The target is a BolA family transcriptional regulator from a Pseudomonadota bacterium.

Target sequence: MSNAEGAMTIEDQIKQAIESQVPDSTAEVGGDGRHFEIQVVSPVFEGKRTLEKQRIVYAALSELMAGSNAPVHAIARLDTLVPE

Starting binder: QSAVERLLDLLENTSSEEALREAIKSLVNIPDLDDFSTVLRALAKQVAKLSEEKRERLFRFFYREMRKKGLSREEAEFYLLQFYNFVDLAKNQ

Structure prediction before any mutation:
Amino acid sequence: MSNAEGAMTIEDQIKQAIESQVPDSTAEVGGDGRHFEIQVVSPVFEGKRTLEKQRIVYAALSELMAGSNAPVHAIARLDTLVPE
Amino acid sequence: QSAVERLLDLLENTSSEEALREAIKSLVNIPDLDDFSTVLRALAKQVAKLSEEKRERLFRFFYREMRKKGLSREEAEFYLLQFYNFVDLAKNQ
């Protein structure tokens, strides 16, 4: 897949979706364009169980992950961190 | 017919809890992440149709199967959360 001008990469779309919907968050997205490694830092994660933290992120990614041909097919790693 | 194709056929034709448990046992042995995710998404569509009580039993069964396969607590929890996510997505269909 090209890094075509005027089009966001899937990684950029993931970052934007998370940062627009998860309060006070910073997202870093890597991977190979099919299997994404995501780290999200947000104070919203404080005091929450791992399940709840990851569901917050998955909710932000719902449109990108919905359907059989979704641009985000698999997440290989998801880290949900509280800011230092 | 590959194991993935067999599982997808099974999942299209049933949502009985017994059949879904058998699908889970097969799914946890799929090594390819793309194939695993494809089957997990299909499983989640059927699980989303079930009562909360039945869904919770299947989530616990999934976790136990992952751990029996040798995954650490963290690894099993990671995949369990993907399962939860796909069920949530399917419920919002």

All structures and binding effects here come from computation rather than measurement.

## Variant 1

Gain, loss or no change from N85Q in the binder's helix 5?

Result: No predicted change. Like asparagine, glutamine rests against target Tyr58. It adds a hydrogen bond to that residue's backbone without evident benefit, so the starting design stays.

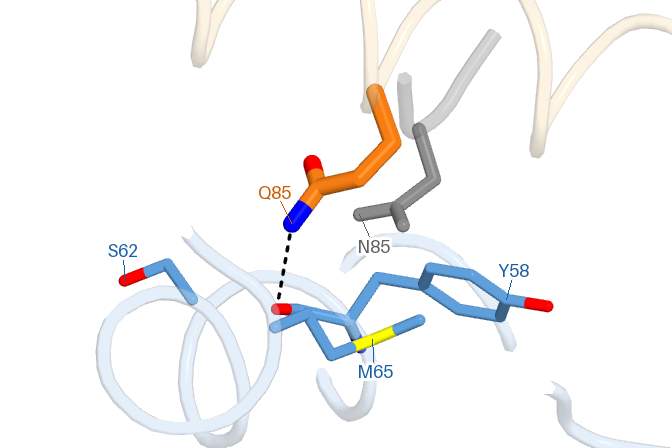
N85Q beside target Tyr58, Ser62 and Met65, with the old side chain gray, the new one orange and target residues blue. In every panel, a dashed line is a polar contact in that particular model; the text follows the consensus of the predictions, so the two can differ.

## Variant 2

How does Y84F, also in helix 5, affect recognition of the target?

Result: Predicted recognition is essentially the same. Tyrosine leans on target Leu51, whereas phenylalanine only grazes target Arg55. The hydroxyl seems dispensable here, but the mutation is not kept.

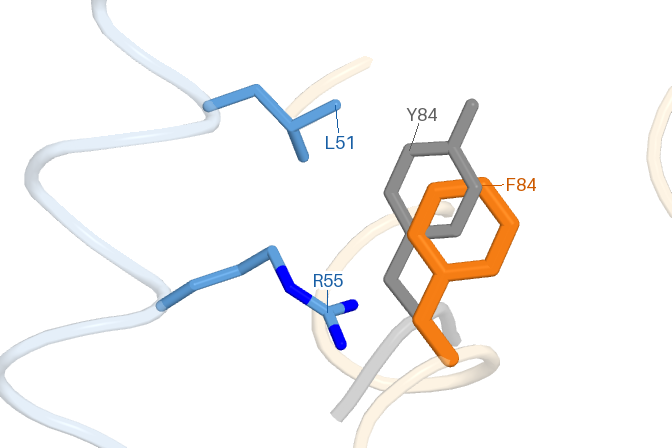
Y84F with target Leu51 and Arg55.

## Variant 3

L81A in helix 5: good idea or bad idea for binding?

Result: Good idea; predicted affinity rises sharply. Leucine touches target Thr50, Leu51 and Gln54, while alanine meets target Tyr58. Binder Glu77 and Leu80 now engage target Leu51, although binder Gln82 loses its hydrogen bond to the backbone of target Ile75. The smaller side chain probably lets the helix settle more snugly. This becomes the best design so far.

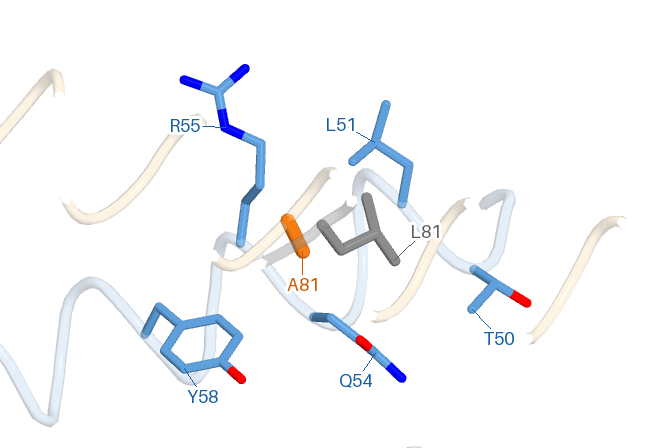
L81A with target Thr50, Leu51, Gln54, Arg55 and Tyr58.

## Variant 4

In the model, do N85V and D88E tighten or loosen the complex?

Result: They loosen the modelled complex and are dropped. Valine keeps the contact with target Tyr58, but the longer glutamate loses aspartate's salt bridge to target Arg55. That may be the cost, though neither mutation is tested alone.

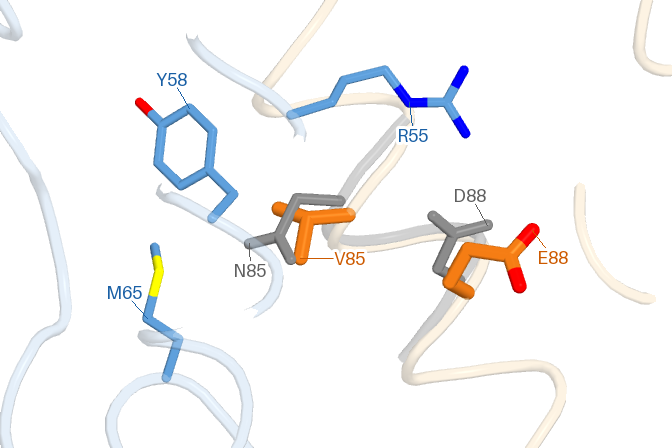
N85V and D88E with target Arg55, Tyr58 and Met65.

## Variant 5

Does L33F, in the binder's helix 3, leave binding unchanged?

Result: Yes, predicted binding is about level. The ring keeps leucine's contacts with target His35, Ala74 and Ala76 and adds Ile75, while binder Asp34 loses its backbone hydrogen bond to target His73. These changes may cancel out. Leucine stays.

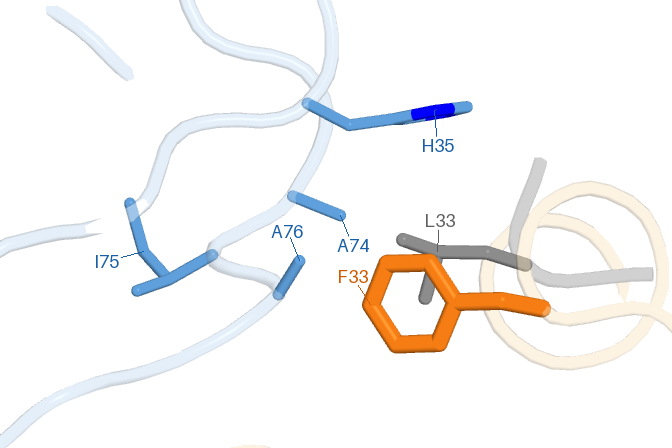
L33F with target His35, Ala74, Ile75 and Ala76.

## Variant 6

Do E74K and N85S make the binder less effective?

Result: Yes, it is predicted to be less effective, so neither is kept. Lysine, like glutamate, only brushes target Thr50, and serine still touches target Tyr58. Binder Glu77 loses its hydrogen bond to the backbone of target Leu51. Either the charge reversal or the smaller residue could be responsible.

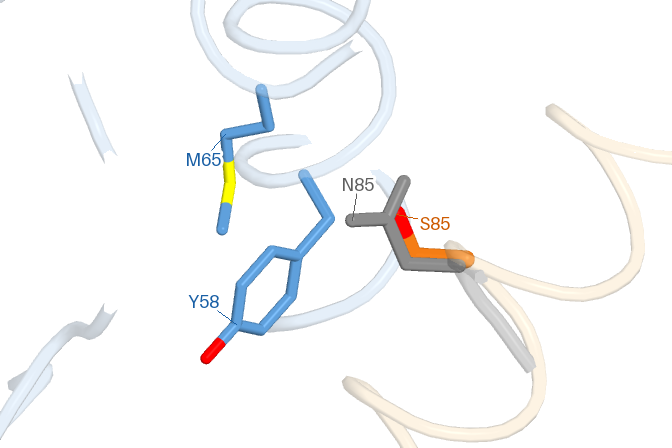
N85S with target Tyr58 and Met65.

## Variant 7

Gain, loss or no change from R41Q in helix 3 plus D88Y?

Result: A large predicted loss, and both are discarded. Binder Arg41 hydrogen-bonds to the backbone of target Met65, Val72 and His73, but the shorter glutamine bonds only to His73. Tyrosine gives up the salt bridge to target Arg55. Both losses plausibly contribute.

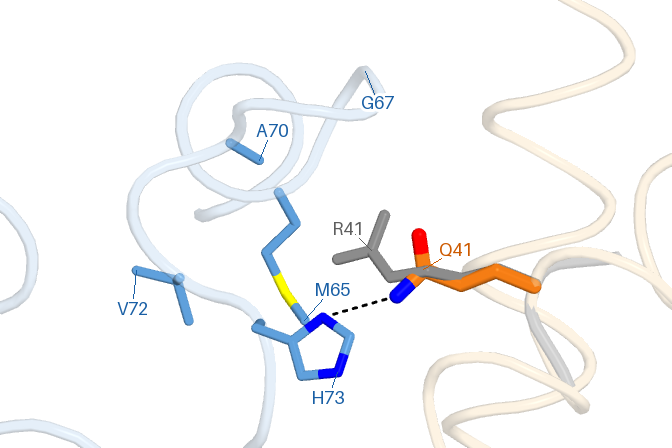
R41Q with target Met65, Gly67, Ala70, Val72 and His73.

## Variant 8

What do Q82V and F86L, in helix 5, do to target recognition?

Result: Predicted recognition suffers badly, so both are dropped. Valine touches target Tyr58 as glutamine does, but leucine loses phenylalanine's hold on target Met65. Binder Glu77 also loses contacts with target Thr50 and Leu51. The ring may help seat the helix, though its role is not isolated.

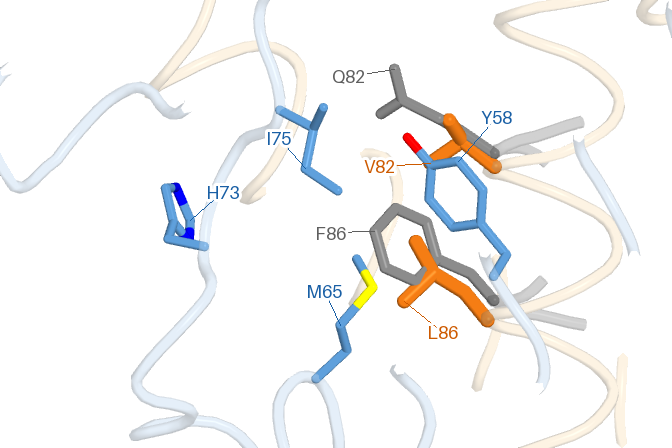
Q82V and F86L with target Tyr58, Met65, His73 and Ile75.

## Variant 9

Are D34E in helix 3 and Y84M a good or bad idea for binding?

Result: A bad idea; predicted binding drops steeply, and neither is kept. Glutamate retains the salt bridge to target Arg34 and hydrogen bond to target His35, but loses the backbone hydrogen bond to target His73. Methionine preserves tyrosine's contacts with target Leu51 and Arg55. Since L33F loses that same bond harmlessly, the contacts leave this drop largely unexplained.

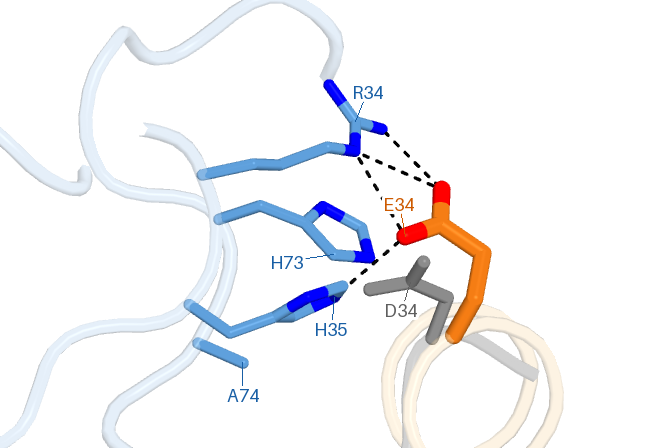
D34E with target Arg34, His35, His73 and Ala74.

## Variant 10

Do Y84H and N85F tighten or loosen the modelled complex?

Result: They loosen it in the model and are set aside. Histidine hydrogen-bonds to target Arg55 but leaves Leu51. Phenylalanine extends beyond target Tyr58 to Ser62 and Met65, while binder Leu89 loses touch with that methionine. The polar histidine or the bulky phenylalanine could be a poor fit.

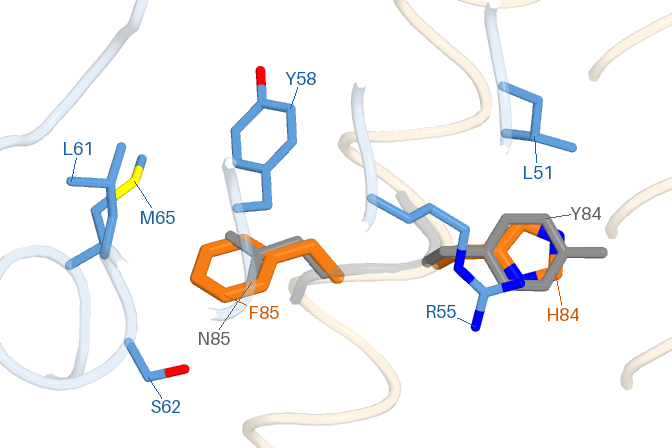
Y84H and N85F with target Leu51, Arg55, Tyr58, Leu61, Ser62 and Met65.

## Variant 11

Is binding unchanged by F78L and Y84Q in helix 5?

Result: No, predicted binding falls a long way, so both are dropped. Position 78 trades target Arg77 for Tyr58 and a backbone hydrogen bond to Gln54. Glutamine keeps target Arg55 but leaves Leu51, from which binder Glu77 also detaches. Uncovering that hydrophobic side chain may contribute.

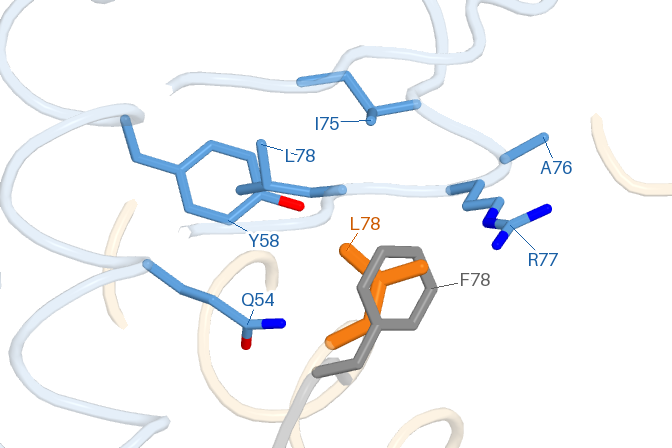
F78L with target Gln54, Tyr58, Ile75, Ala76, Arg77 and Leu78.

## Variant 12

Do F78W and A81K render the binder less effective?

Result: Yes, far less effective by prediction, and neither is kept. The original phenylalanine and alanine touch target Arg77 and Tyr58, respectively, but the variant cannot be placed reliably, so its contacts are unknown. Crowding from either larger side chain is plausible.

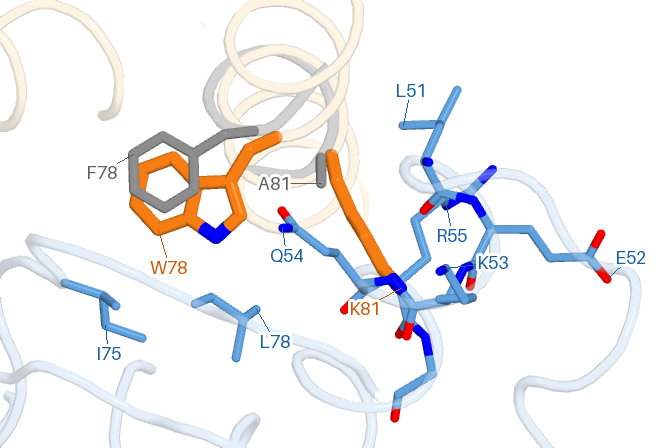
F78W and A81K laid onto the earlier design's pose, near target Leu51, Gln54, Arg55, Ile75 and Leu78.

## Variant 13

Gain, loss or no change from L80M in helix 5?

Result: No appreciable predicted change. Leucine sits against target Leu51, which methionine hardly reaches, suggesting that this contact is minor. Leucine stays.

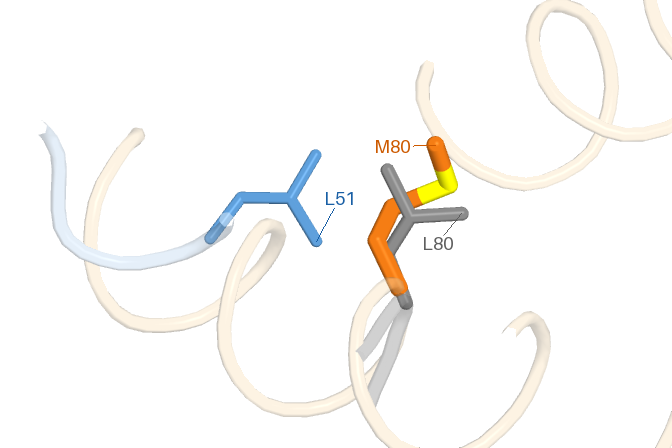
L80M with target Leu51.

## Variant 14

How well does the binder recognise the target with E74D and N85L?

Result: Predicted recognition improves. Aspartate hydrogen-bonds to target Thr50, which glutamate only skims. Leucine spreads from target Tyr58 to Ser62 and Met65, and binder Leu89 releases that methionine. Phenylalanine reaches the same residues in a losing variant, so coverage alone is no guarantee. The mutations share the credit, and both enter the best design so far.

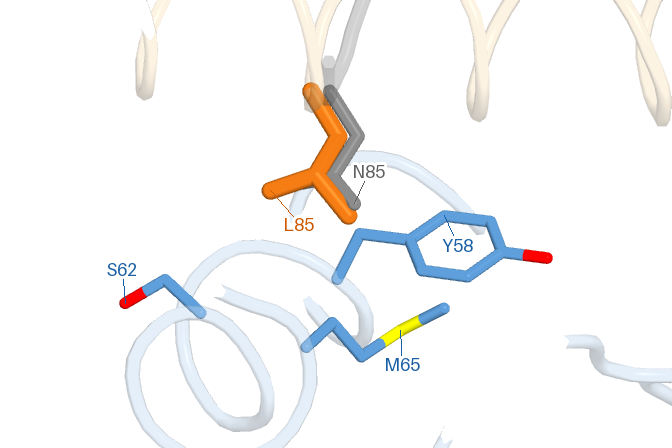
N85L with target Tyr58, Ser62 and Met65.

## Variant 15

S37W in helix 3: good or bad for binding?

Result: Bad; predicted binding plunges, so serine stays. Tryptophan touches target His73 and Ala74 but loses serine's hydrogen bond to the His73 backbone. Binder Asp34 also loses its bond to that histidine, and binder Leu33 leaves target Ala74 and Ala76. The large ring probably pries helix 3 away from this loop.

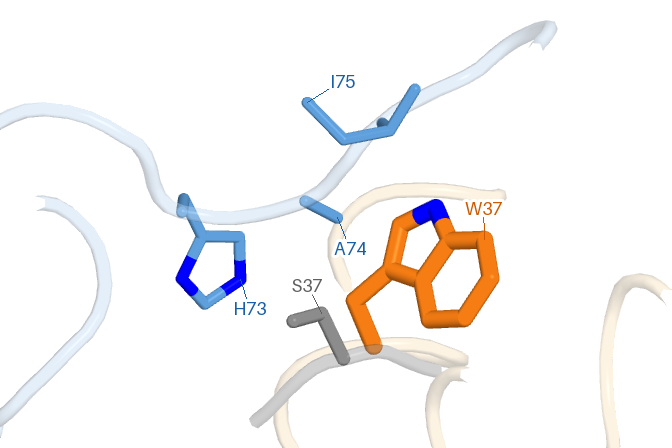
S37W with target His73, Ala74 and Ile75.

## Variant 16

In the model, do F78R and L89I tighten or loosen the complex?

Result: They tighten the modelled complex. Phenylalanine touches target Gln54, Arg77 and Leu78, while arginine keeps only Gln54. Isoleucine, further along helix 5, retains target Ala66 and swaps Ser62 for the more hydrophobic Met65. That swap may help, but the contacts do not clearly explain the gain. Both join the best design so far.

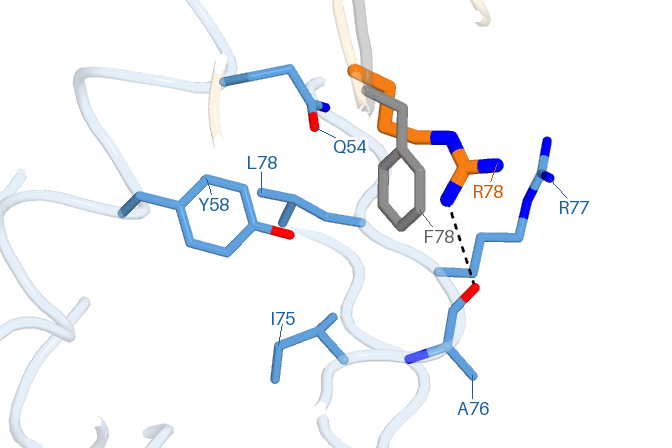
F78R with target Gln54, Tyr58, Ile75, Ala76, Arg77 and Leu78.

## Variant 17

Do R78K and A81L leave binding unchanged?

Result: No, predicted binding goes far down, and both are discarded. Binder Arg78 and Ala81 both touch target Gln54, with alanine also meeting Tyr58, but the variant has no dependable modelled position. Given the earlier gain from L81A, restored bulk at 81 is the likelier cause.

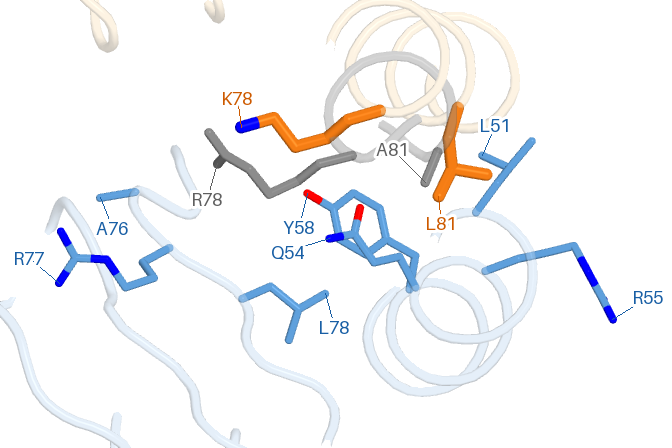
R78K and A81L with target Leu51, Gln54, Arg55, Tyr58 and Leu78.

## Variant 18

Is the binder less effective with L33P and E77D?

Result: Yes, much less effective in the prediction, so neither is kept. Proline, which can distort helices, leaves target Ala74 and Ala76 and scarcely meets His35. Aspartate still bonds to the backbone of target Leu51, but loses glutamate's salt bridge to Arg49 and backbone bond to Thr50. Either mutation could account for the decline.

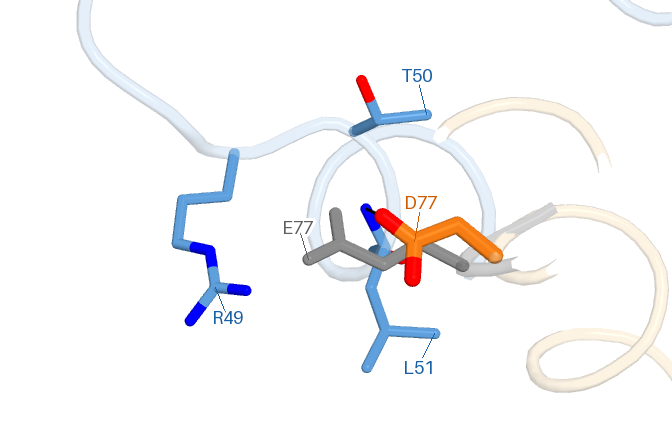
E77D with target Arg49, Thr50 and Leu51.

## Variant 19

Gain, loss or no change from R78K with L85M?

Result: No real predicted change, and neither is adopted. Lysine keeps target Gln54 and adds Thr50 and a salt bridge to Asp79. Methionine matches leucine's contacts with target Tyr58, Ser62 and Met65. Lysine's acceptance here further implicates A81L in variant 17.

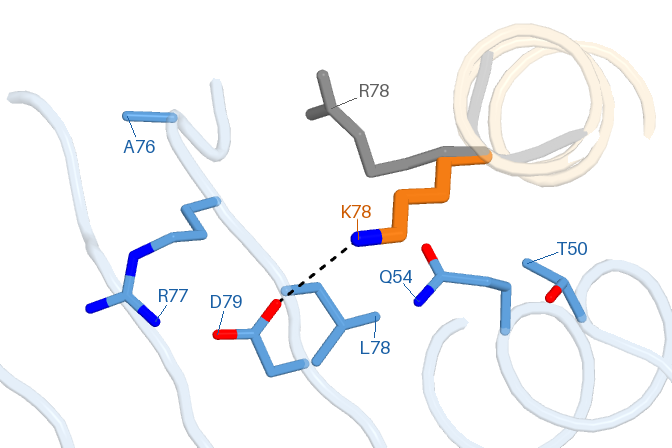
R78K with target Thr50, Gln54, Ala76, Arg77, Leu78 and Asp79.

## The final design

The overall best is variant 16, carrying E74D, F78R, L81A, N85L and L89I. It is predicted to bind far better than the starting design, with a confidently modelled interface.

Final binder: QSAVERLLDLLENTSSEEALREAIKSLVNIPDLDDFSTVLRALAKQVAKLSEEKRERLFRFFYREMRKKGLSRDEAERYLAQFYLFVDIAKNQ

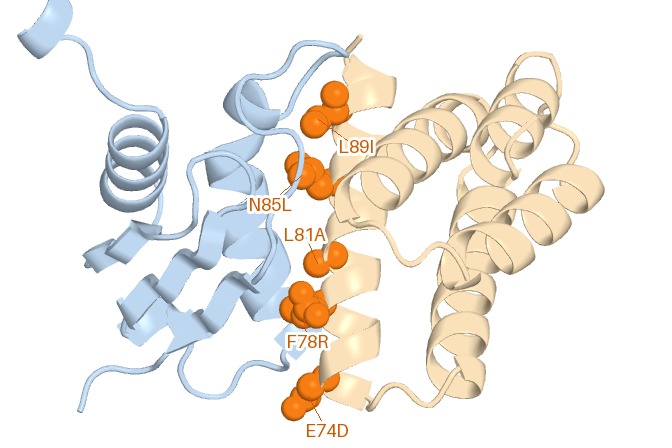
The final complex, with the target pale blue, the binder pale orange and side chains changed from the start as orange spheres.

## What this target wants

On binder helix 5, the predictions most clearly favor a small residue at 81, facing target Gln54 and Tyr58. They also favor leucine or methionine at 85, with Phe86 and Ile89, around target Met65. Acidic binder residues flank this patch: Asp74 meets target Thr50, Glu77 meets Arg49, and Asp88 meets Arg55. Binder position 78 accepts arginine or lysine, and 84 accepts tyrosine or phenylalanine.

On binder helix 3, they favor leucine or phenylalanine at 33, Asp34 beside target Arg34 and His35, a small Ser37 against target His73, and a long Arg41 reaching the target's backbone.

The predictions argue most firmly against bulk at binder positions 37 and 81. Paired mutations give weaker grounds to avoid proline at 33, polar replacements at 84, shortening Arg41, and changing the length of Asp34, Glu77 or Asp88.